# Designing a minibinder for a lysine- and arginine-rich surface

How does a small protein grip a surface crowded with positive charge? Lysine and arginine invite salt bridges, but they are flexible and well solvated, so charge pairing may need help from close packing and hydrogen bonds. This is the problem posed by a DUF5872 domain-containing protein from a viral metagenome, whose site mixes basic residues with aromatic ones.

The target sequence is: MSKTYKSRGRGRGIATRGWKNEKPGFHQKSVMLRKCGKKCFLGPGKSFPICKKNTCKVSSKGVYSAYIRARQYRTKGRKYRNISKKANNLLIRMGEKR

The starting binder, 94 residues long, is: MISPEEFDRRVDEFAEELARNPDRETALRQLRIFAENAEEFARAASDPVVRAAFEDIAALLRRYERILRRDGLTPRFLDRLLGYLWAIDPPDLQ

Here is the predicted structure of the unmutated complex.
């Protein structure tokens, strides 16, 4: 990348930039669910991963990505509102939000 | 038809290019293309959970396209769009 996005507003974009390089691939999600358990997934099954691939370490970029995605779907059902709330609470606990 | 993995890479490449050089017409075209890709994945999916996930991705990309066409590429919209593009996580196709 020659020149990076410069956030002047809410900074929502910068909060998730780079998550695609950290997130688990399809096989890695299965391994991580078995080894790390549900702490790495805010949704049912293997949905809404929040840990760095090949680790059980929660990533702030992962939690922000789950938050943003879940909020986009908040009118589609209660599960998305619940995922968004879990993500928001996690971000607060991690010192990433107020 | 490209794979969901390649789709994910192309979305990331577009997001990085858009961040570097914001352009309304390019963004409109790419949002349409990615929405069409997601719709194609939904039609190809045999698992209803996977199909719904791709339908949701497609619907949201088309919503962003509509807002972009209506309001233009404002700094606020650009920030929201980039955040979503970097957050996309397509399922495996089953």
């Amino acid at each position: 990348m020659s020149k990076t996005y410069k956030s002047r507003g809410r900074g929502r974009g910068i909060a998730t930039r780079g998550w695609k390089n950290e997130k688990p691939g399809f096989h890695q999600k299965s391994v991580m669910l078995r080894k790390c358990g549900k702490k790495c997934f805010l949704g049912p099954g293997k949905s809404f991963p929040i840990c760095k691939k090949n680790t059980c370490k929660v990533s702030s970029k992962g939690v922000y990505s789950a938050y943003i995605r879940a909020r986009q779907y908040r009118t589609k059902g209660r599960k998305y509102r619940n995922i968004s709330k879990k993500a928001n609470n996690l971000l607060i606990r991690m010192g990433e939000k107020r | 038809m490209i794979s969901p993995e390649e789709f994910d890479r192309r979305v990331d490449e577009f997001a990085e290019e858009l961040a570097r050089n914001p352009d309304r017409e390019t963004a409109l075209r790419q949002l349409r293309i990615f929405a069409e890709n997601a719709e194609e994945f939904a039609r190809a999916a045999s698992d209803p959970v996977v199909r719904a996930a791709f339908e949701d991705i497609a619907a949201l990309l088309r919503r962003y396209e509509r807002i972009l066409r209506r309001d233009g590429l404002t700094p606020r919209f650009l920030d929201r769009l980039l955040g979503y593009l970097w957050a996309i996580d397509p399922p495996d196709l089953q």

All structures and binding changes here are a computational model's predictions, not observations. Each round edits the best binder so far, the incumbent, and is judged against it.

## Helix 1, helix 4 and the tail loop

Is binding impaired by changing alanine 19 to phenylalanine in helix 1? Not at all: predicted binding is enhanced, and this design becomes the incumbent. Ala19 touches target Tyr5, whereas the ring lies against target Ile14 and Arg17. Binder Asp79 and Leu82 also let go of Tyr5, while binder Trp86 reaches Ile14. The two aromatic side chains plausibly cover a greasy patch formed by the isoleucine and the arginine's carbon stem.

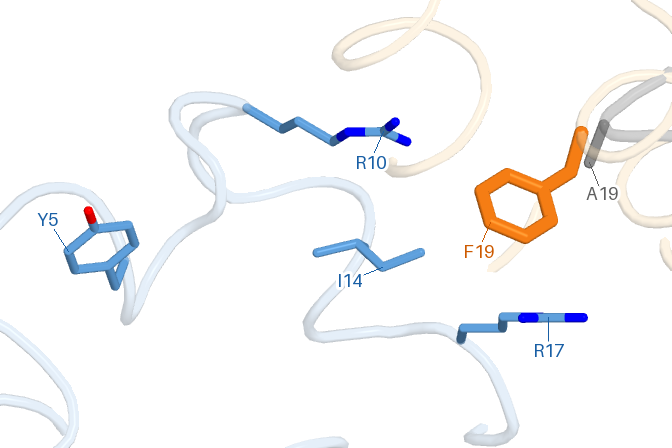
Alanine 19 to phenylalanine, with the old side chain gray, the new one orange, and target Tyr5, Arg10, Ile14 and Arg17 blue. In every panel, a dashed line is a polar contact in that particular model; the discussion ignores those that don't recur across predictions.

What does isoleucine 88 to tyrosine, in the loop after helix 4, do to the strength of the complex? It weakens it in the model. The backbone of Ile88 hydrogen-bonds to target Lys20 and Lys23. With tyrosine the binder docks differently, and the ring only grazes target Ser47 and Phe48. The side chain may matter for how it positions the backbone.

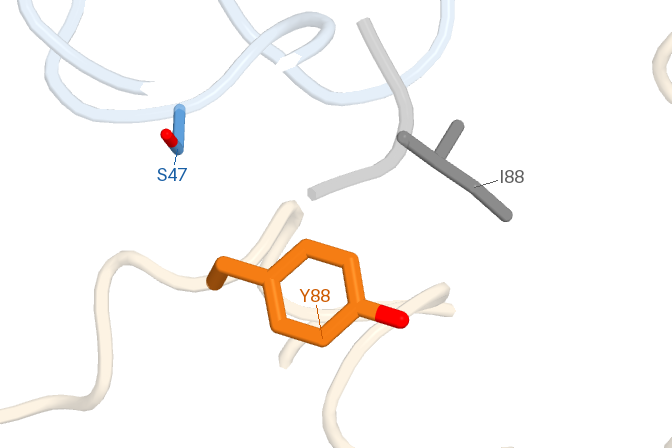
Isoleucine 88 to tyrosine near target Ser47, with the old binder laid onto the new pose.

Is it correct to say that proline 90 to valine, in the same loop, outperforms the incumbent? No, it is predicted to underperform badly. Pro90 merely brushes target Lys23, and valine finds no lasting partner. Yet binder Ile88 loses its bond to target Lys20, and binder Asp8 and Asp56 lose packing against target Lys20 and Lys76, respectively. Proline's rigid ring probably holds the loop in shape.

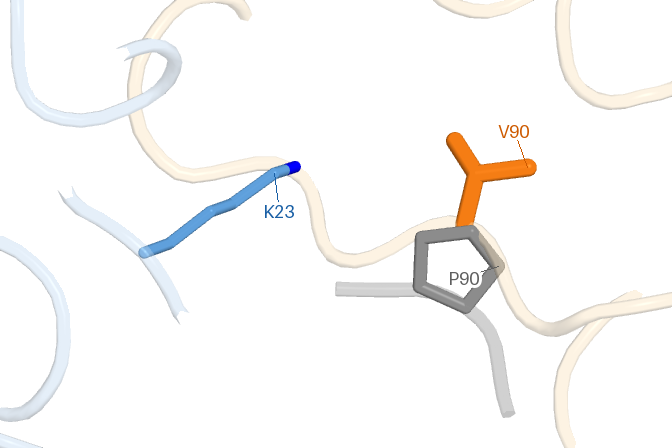
Proline 90 to valine beside target Lys23.

Briefly, how do glutamate 16 to aspartate, tyrosine 84 to asparagine and alanine 87 to tyrosine together affect binding? They impair it, the model says. The binder reorients, and the shorter acid in helix 1 no longer bridges to target Arg17. In helix 4, position 84 leaves target Arg69 and Gln72, while position 87 trades target Ser65 and Arg69 for Lys29, Ser47 and Phe48. No single edit can be blamed.

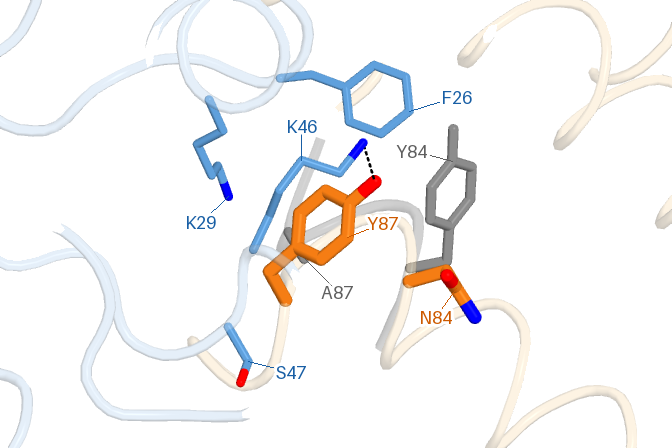
Alanine 87 to tyrosine and tyrosine 84 to asparagine, with target Phe26, Lys29, Lys46 and Ser47, and the old binder laid onto the new pose.

What happens when the binder's loop carries aspartate 89 to arginine? Predicted binding deteriorates sharply. Asp89 forms salt bridges with target Lys23 and Lys29. Arginine instead puts positive charge beside target Lys29 and Arg69, and the bond from binder Ile88 to target Lys20 disappears. Replacing attraction with repulsion is the likely cause.

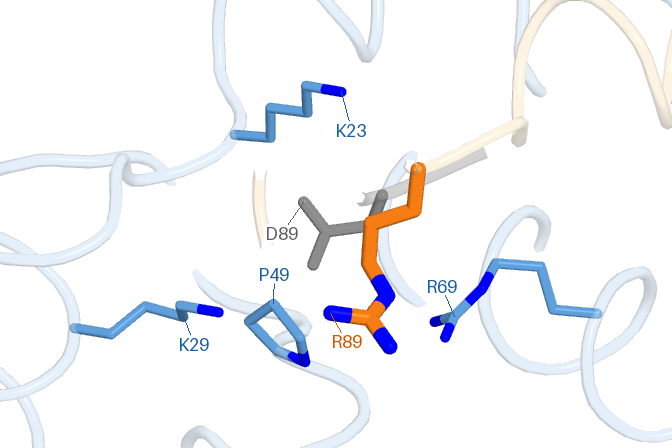
Aspartate 89 to arginine among target Lys23, Lys29, Pro49 and Arg69.

Is binding impaired by alanine 87 to glycine? No, it is predicted to be preserved, though the incumbent stays. Ala87 nestles against target Ser65 and Arg69. The glycine variant sits in another orientation, with a backbone hydrogen bond to target Phe48. The methyl group seems dispensable, but a similar result need not mean a similar interface.

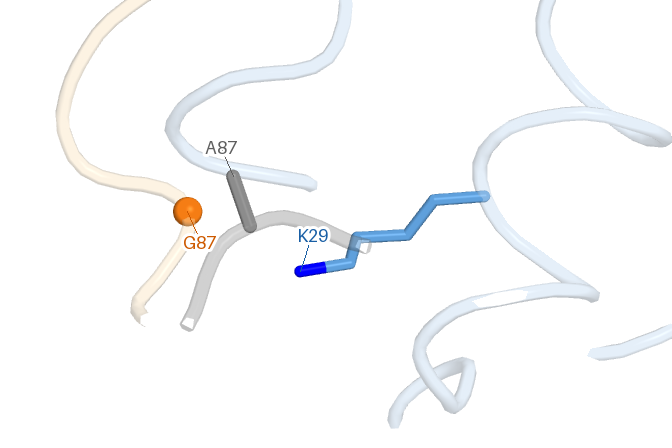
Alanine 87 to glycine near target Lys29, with the old binder laid onto the new pose.

What does aspartate 79 to alanine, in helix 4, do to the complex? It is expected to weaken it. Asp79 rests against target Gly11 and hydrogen-bonds to the backbone of target Gly13. Alanine keeps neither contact, and the binder shifts. An acid may suit this spot because the start of a helix, as at Gly13, exposes backbone amides and partial positive charge.

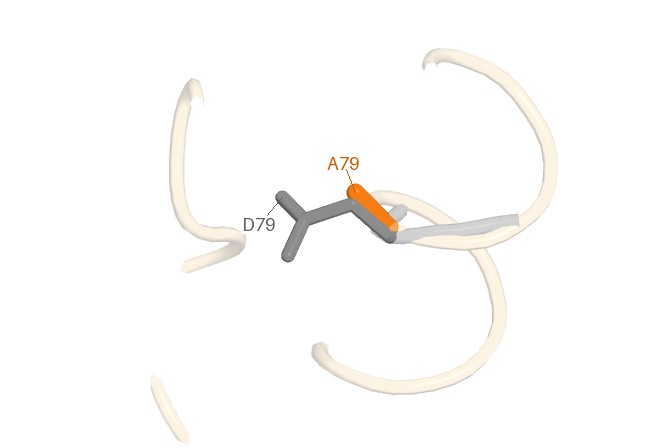
Aspartate 79 to alanine, with the old binder laid onto the new pose and no target residue near enough to draw.

## Helix 3 and the surrounding contacts

Does leucine 60 to methionine, in helix 3, outperform the incumbent? No, computed performance is on par, and leucine stays. Both side chains lie against target Gln72 and Tyr73. Binder Asp56 and Tyr84 gain hydrogen bonds to target Tyr80 and Tyr73, respectively, while binder Ala87 loses packing against target Arg69. This spot appears to accept more than one nonpolar shape.

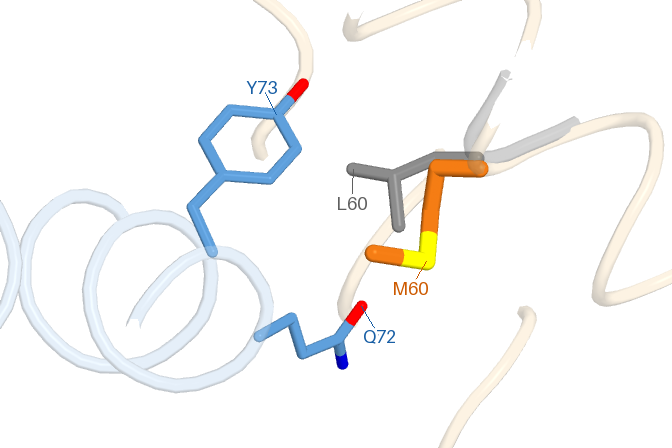
Leucine 60 to methionine against target Gln72 and Tyr73.

Briefly, what comes of combining glutamine 30 to glycine, alanine 52 to glutamate and leucine 60 to valine? Predicted binding improves, and all three edits enter the incumbent. Position 30, in helix 2, has no stable contact before or after. In helix 3, the previously unengaged position 52 now bridges to target Lys76, Val60 keeps leucine's partners, and Arg63 gains a hydrogen bond to target Gln72. The added charge pair is an appealing explanation, but the edits share the credit.

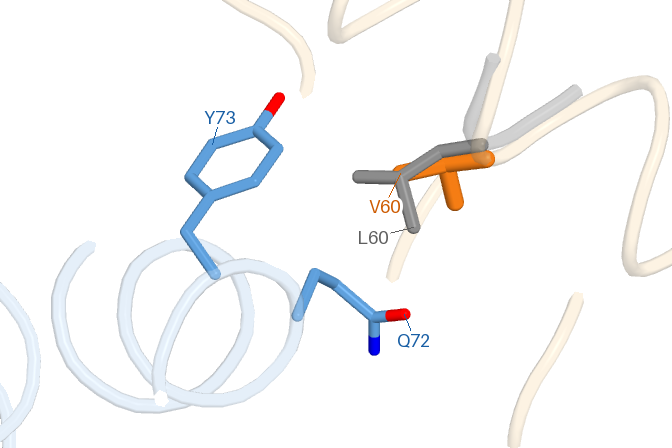
Leucine 60 to valine against target Gln72 and Tyr73.

What happens when this incumbent carries proline 90 to valine? Binding is again predicted to deteriorate sharply. The light touch on target Lys23 goes, and although binder Ala87 picks up target Ile68, binder Ile88 once more loses its bond to target Lys20. The repeat supports a structural role for the proline.

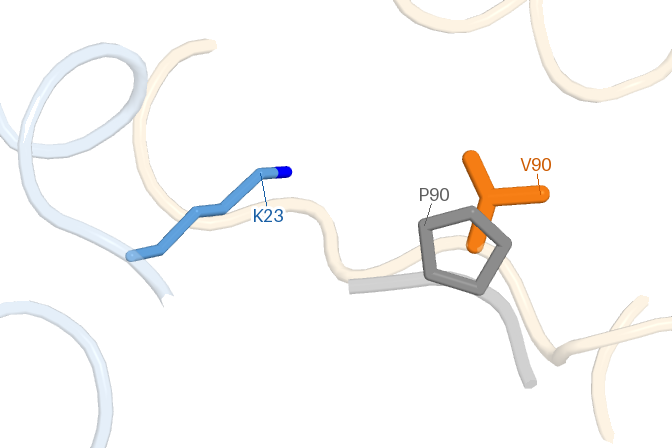
Proline 90 to valine, with target Lys23.

Is binding impaired by aspartate 8 to glutamate, valine 60 to isoleucine and tyrosine 64 to aspartate together? Yes, according to the model. In helix 1, Glu8 keeps the salt bridge to target Lys23 but gives up target Lys20, which binder Ile88 also releases. Ile60 retains valine's partners, while Asp64 drops tyrosine's hydrogen bond to target Gln72. Whichever edit is responsible, extra negative charge is evidently no guarantee.

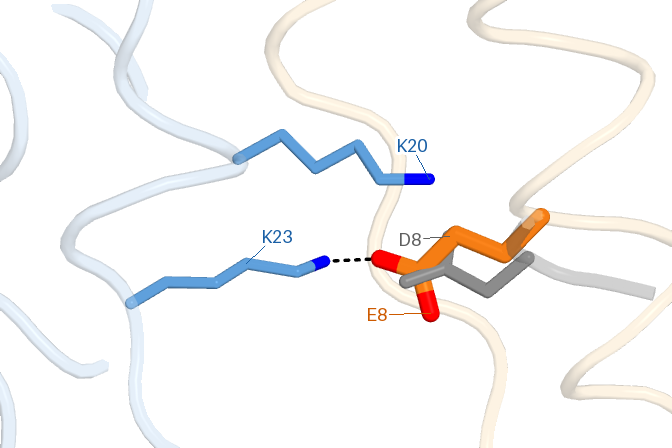
Aspartate 8 to glutamate beside target Lys20 and Lys23.

What do glutamate 16 to arginine, phenylalanine 19 to valine and alanine 87 to leucine do to the complex? They weaken it in the prediction. The binder settles differently, losing the salt bridge from position 16 to target Arg17 and the ring's cover of target Ile14 and Arg17. Leu87 meets target Lys29, Lys46 and Ser47 instead of Ser65 and Arg69. Reversed charge, lost packing and added bulk could each contribute.

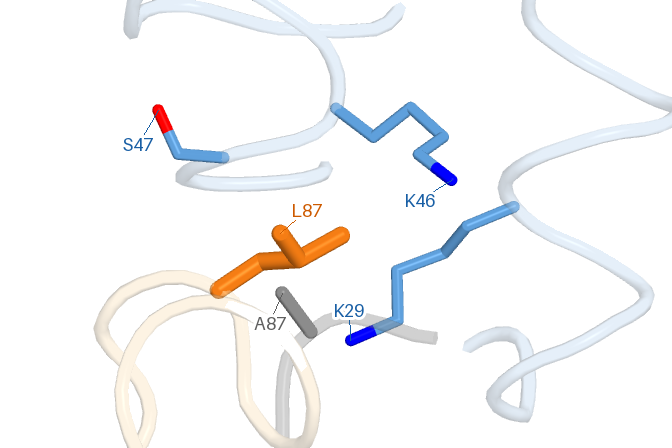
Alanine 87 to leucine, with target Lys29, Lys46 and Ser47, and the old binder laid onto the new pose.

Is it correct to say that aspartate 56 to asparagine, in helix 3, outperforms the incumbent? Yes, it is predicted to, and it takes over. The neutral amide surrenders a salt bridge to target Lys76, stays against target Tyr73 and hydrogen-bonds to target Tyr80. Binder Glu52 switches from Lys76 to target Lys79 and Tyr80, and binder Tyr84 settles against Tyr73. Perhaps an amide suits these tyrosines because it costs less to strip of water than a carboxylate.

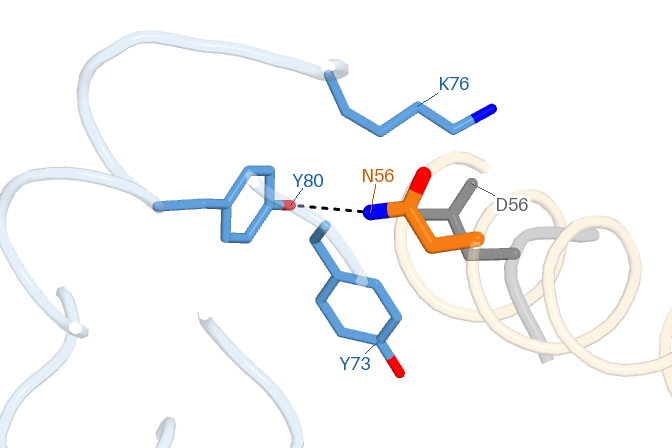
Aspartate 56 to asparagine among target Tyr73, Lys76 and Tyr80.

## The loop and the helix 3–helix 4 face

Briefly, how does isoleucine 88 to tyrosine affect binding in this background? It impairs predicted binding severely. The binder again changes orientation, exchanging the backbone bonds to target Lys20 and Lys23 for a glancing touch on target Ser47. The helix 3 edits do not rescue it.

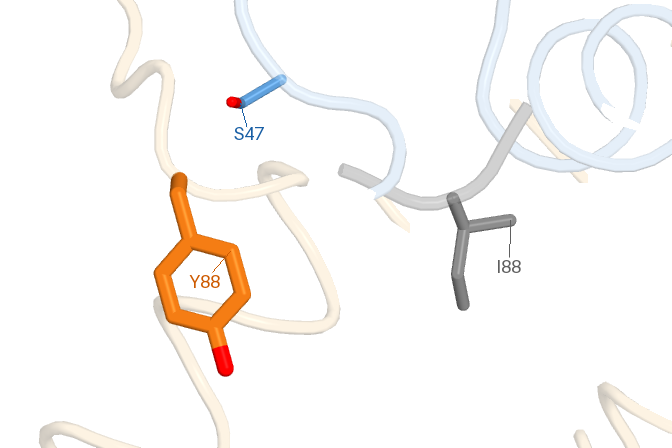
Isoleucine 88 to tyrosine, with target Ser47 and the old binder laid onto the new pose.

What happens when helix 3 carries isoleucine 57 to arginine? Binding is expected to fall steeply. Ile57 only skims target Tyr73, and arginine makes no persistent contact. Elsewhere, binder Asp8 loses target Lys20 and binder Tyr84 loses packing against Tyr73. The local contacts do not explain so large a drop, though a charge here may disturb the binder's own core.

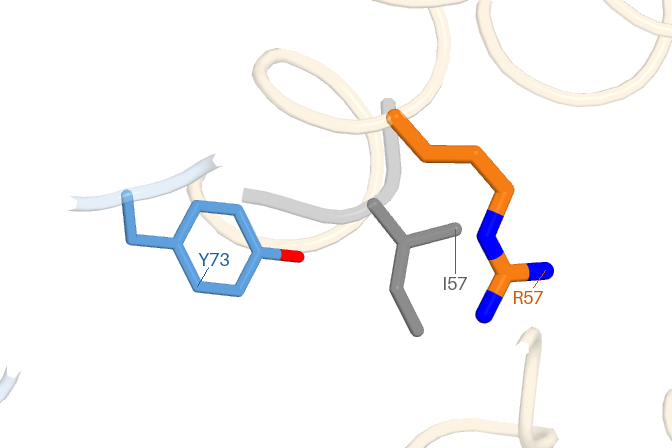
Isoleucine 57 to arginine near target Tyr73.

Is binding impaired by isoleucine 88 to valine? Yes, heavily so in the model. Removing just a methylene gives another docking arrangement, with Val88 against target Arg69 and Tyr73 and without the backbone bonds to target Lys20 and Lys23. Since both larger and smaller replacements fare poorly, isoleucine's particular shape probably helps seat the loop.

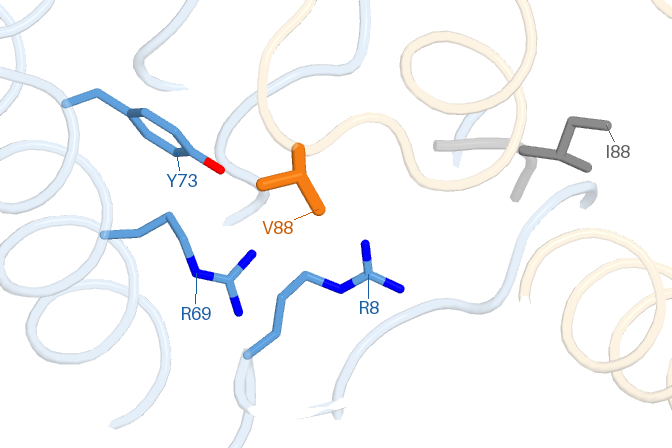
Isoleucine 88 to valine, with target Arg8, Arg69 and Tyr73, and the old binder laid onto the new pose.

What do tyrosine 84 to methionine, leucine 85 to tyrosine and tryptophan 86 to glutamate do to the complex? They are predicted to weaken it greatly. In the incumbent, Tyr84 engages target Gln72 and Tyr73, the Leu85 backbone bonds to target Lys20, and Trp86 spreads over target Gly13, Ile14, Thr16 and Arg17. The variant reorients, with Tyr85 against target Phe26 and the other two scarcely engaged. This stretch of helix 4 seems central, though the individual effects cannot be separated.

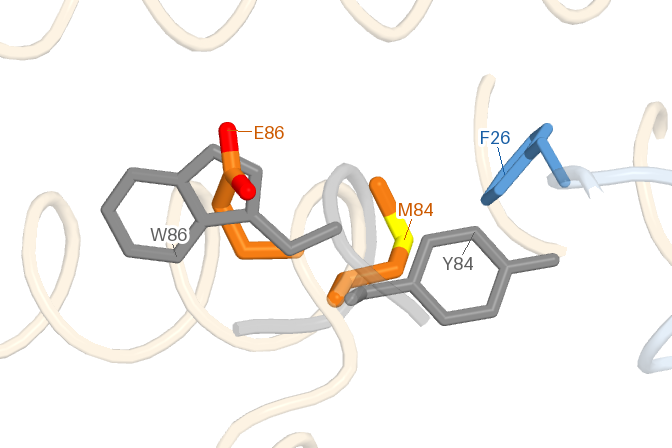
Tryptophan 86 to glutamate and tyrosine 84 to methionine, with target Phe26 and the old binder laid onto the new pose.

Does aspartate 79 to glutamate outperform the incumbent? No, the prediction is on par, and aspartate stays. Glutamate exchanges the hydrogen bond to target Gly13 for contact with target Gly11, and binder Trp86 slips off target Ile14. Given alanine's poorer showing, an acid nearby may matter more than that specific bond.

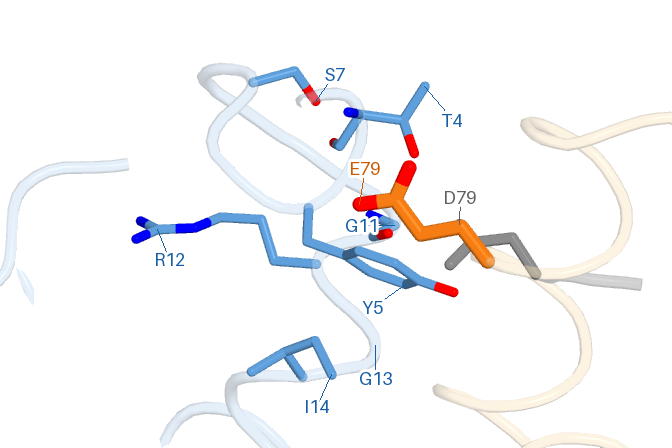
Aspartate 79 to glutamate, with target residues including Gly11, Arg12, Gly13 and Ile14.

## The whole interface

The best design is the one from round 13. It carries Phe19, Gly30, Glu52, Asn56 and Val60, and is predicted to bind far better than the start, with a confidently modelled interface.

Its sequence is: MISPEEFDRRVDEFAEELFRNPDRETALRGLRIFAENAEEFARAASDPVVREAFENIAAVLRRYERILRRDGLTPRFLDRLLGYLWAIDPPDLQ

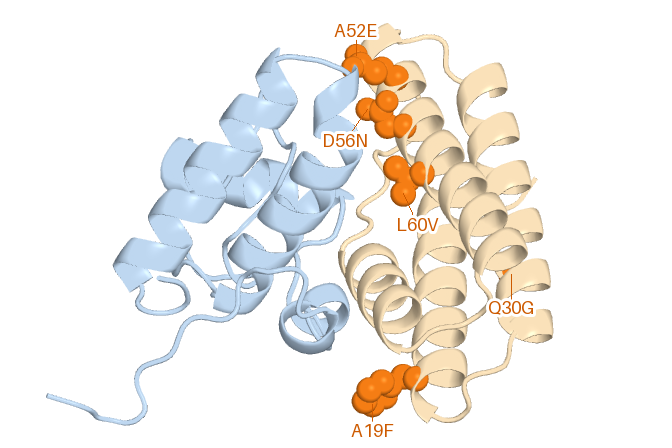
The final complex, with the target pale blue, the binder pale orange and side chains that differ from the start as orange spheres.

What does this target want? The predictions favor aromatic side chains at binder positions 19 and 86 over target Ile14 and Arg17, and Tyr84 against target Gln72 and Tyr73. They favor acids with definite partners: Asp8 and Asp89 at the target's Lys20, Lys23 and Lys29 cluster, Glu16 at Arg17, Glu52 at Lys79, and either acid at position 79 near target Gly11 and Gly13. Along helix 3, they prefer a neutral amide at 56, accept several nonpolar side chains at 60, and retain Arg63 and Tyr64 as hydrogen-bonding partners for target Gln72. Support for positions 8, 16, 52, 64, 84 and 86 rests on modelled contacts and combined edits, so it is less certain.

The predictions also favor keeping Ile57, Ile88 and Pro90, whose side chains appear to matter for shape more than for contact. They argue against arginine at 57 or 89, removing the acid at 79, and disturbing the loop whose backbone meets target Lys20 and Lys23, and more tentatively against bulk at 87.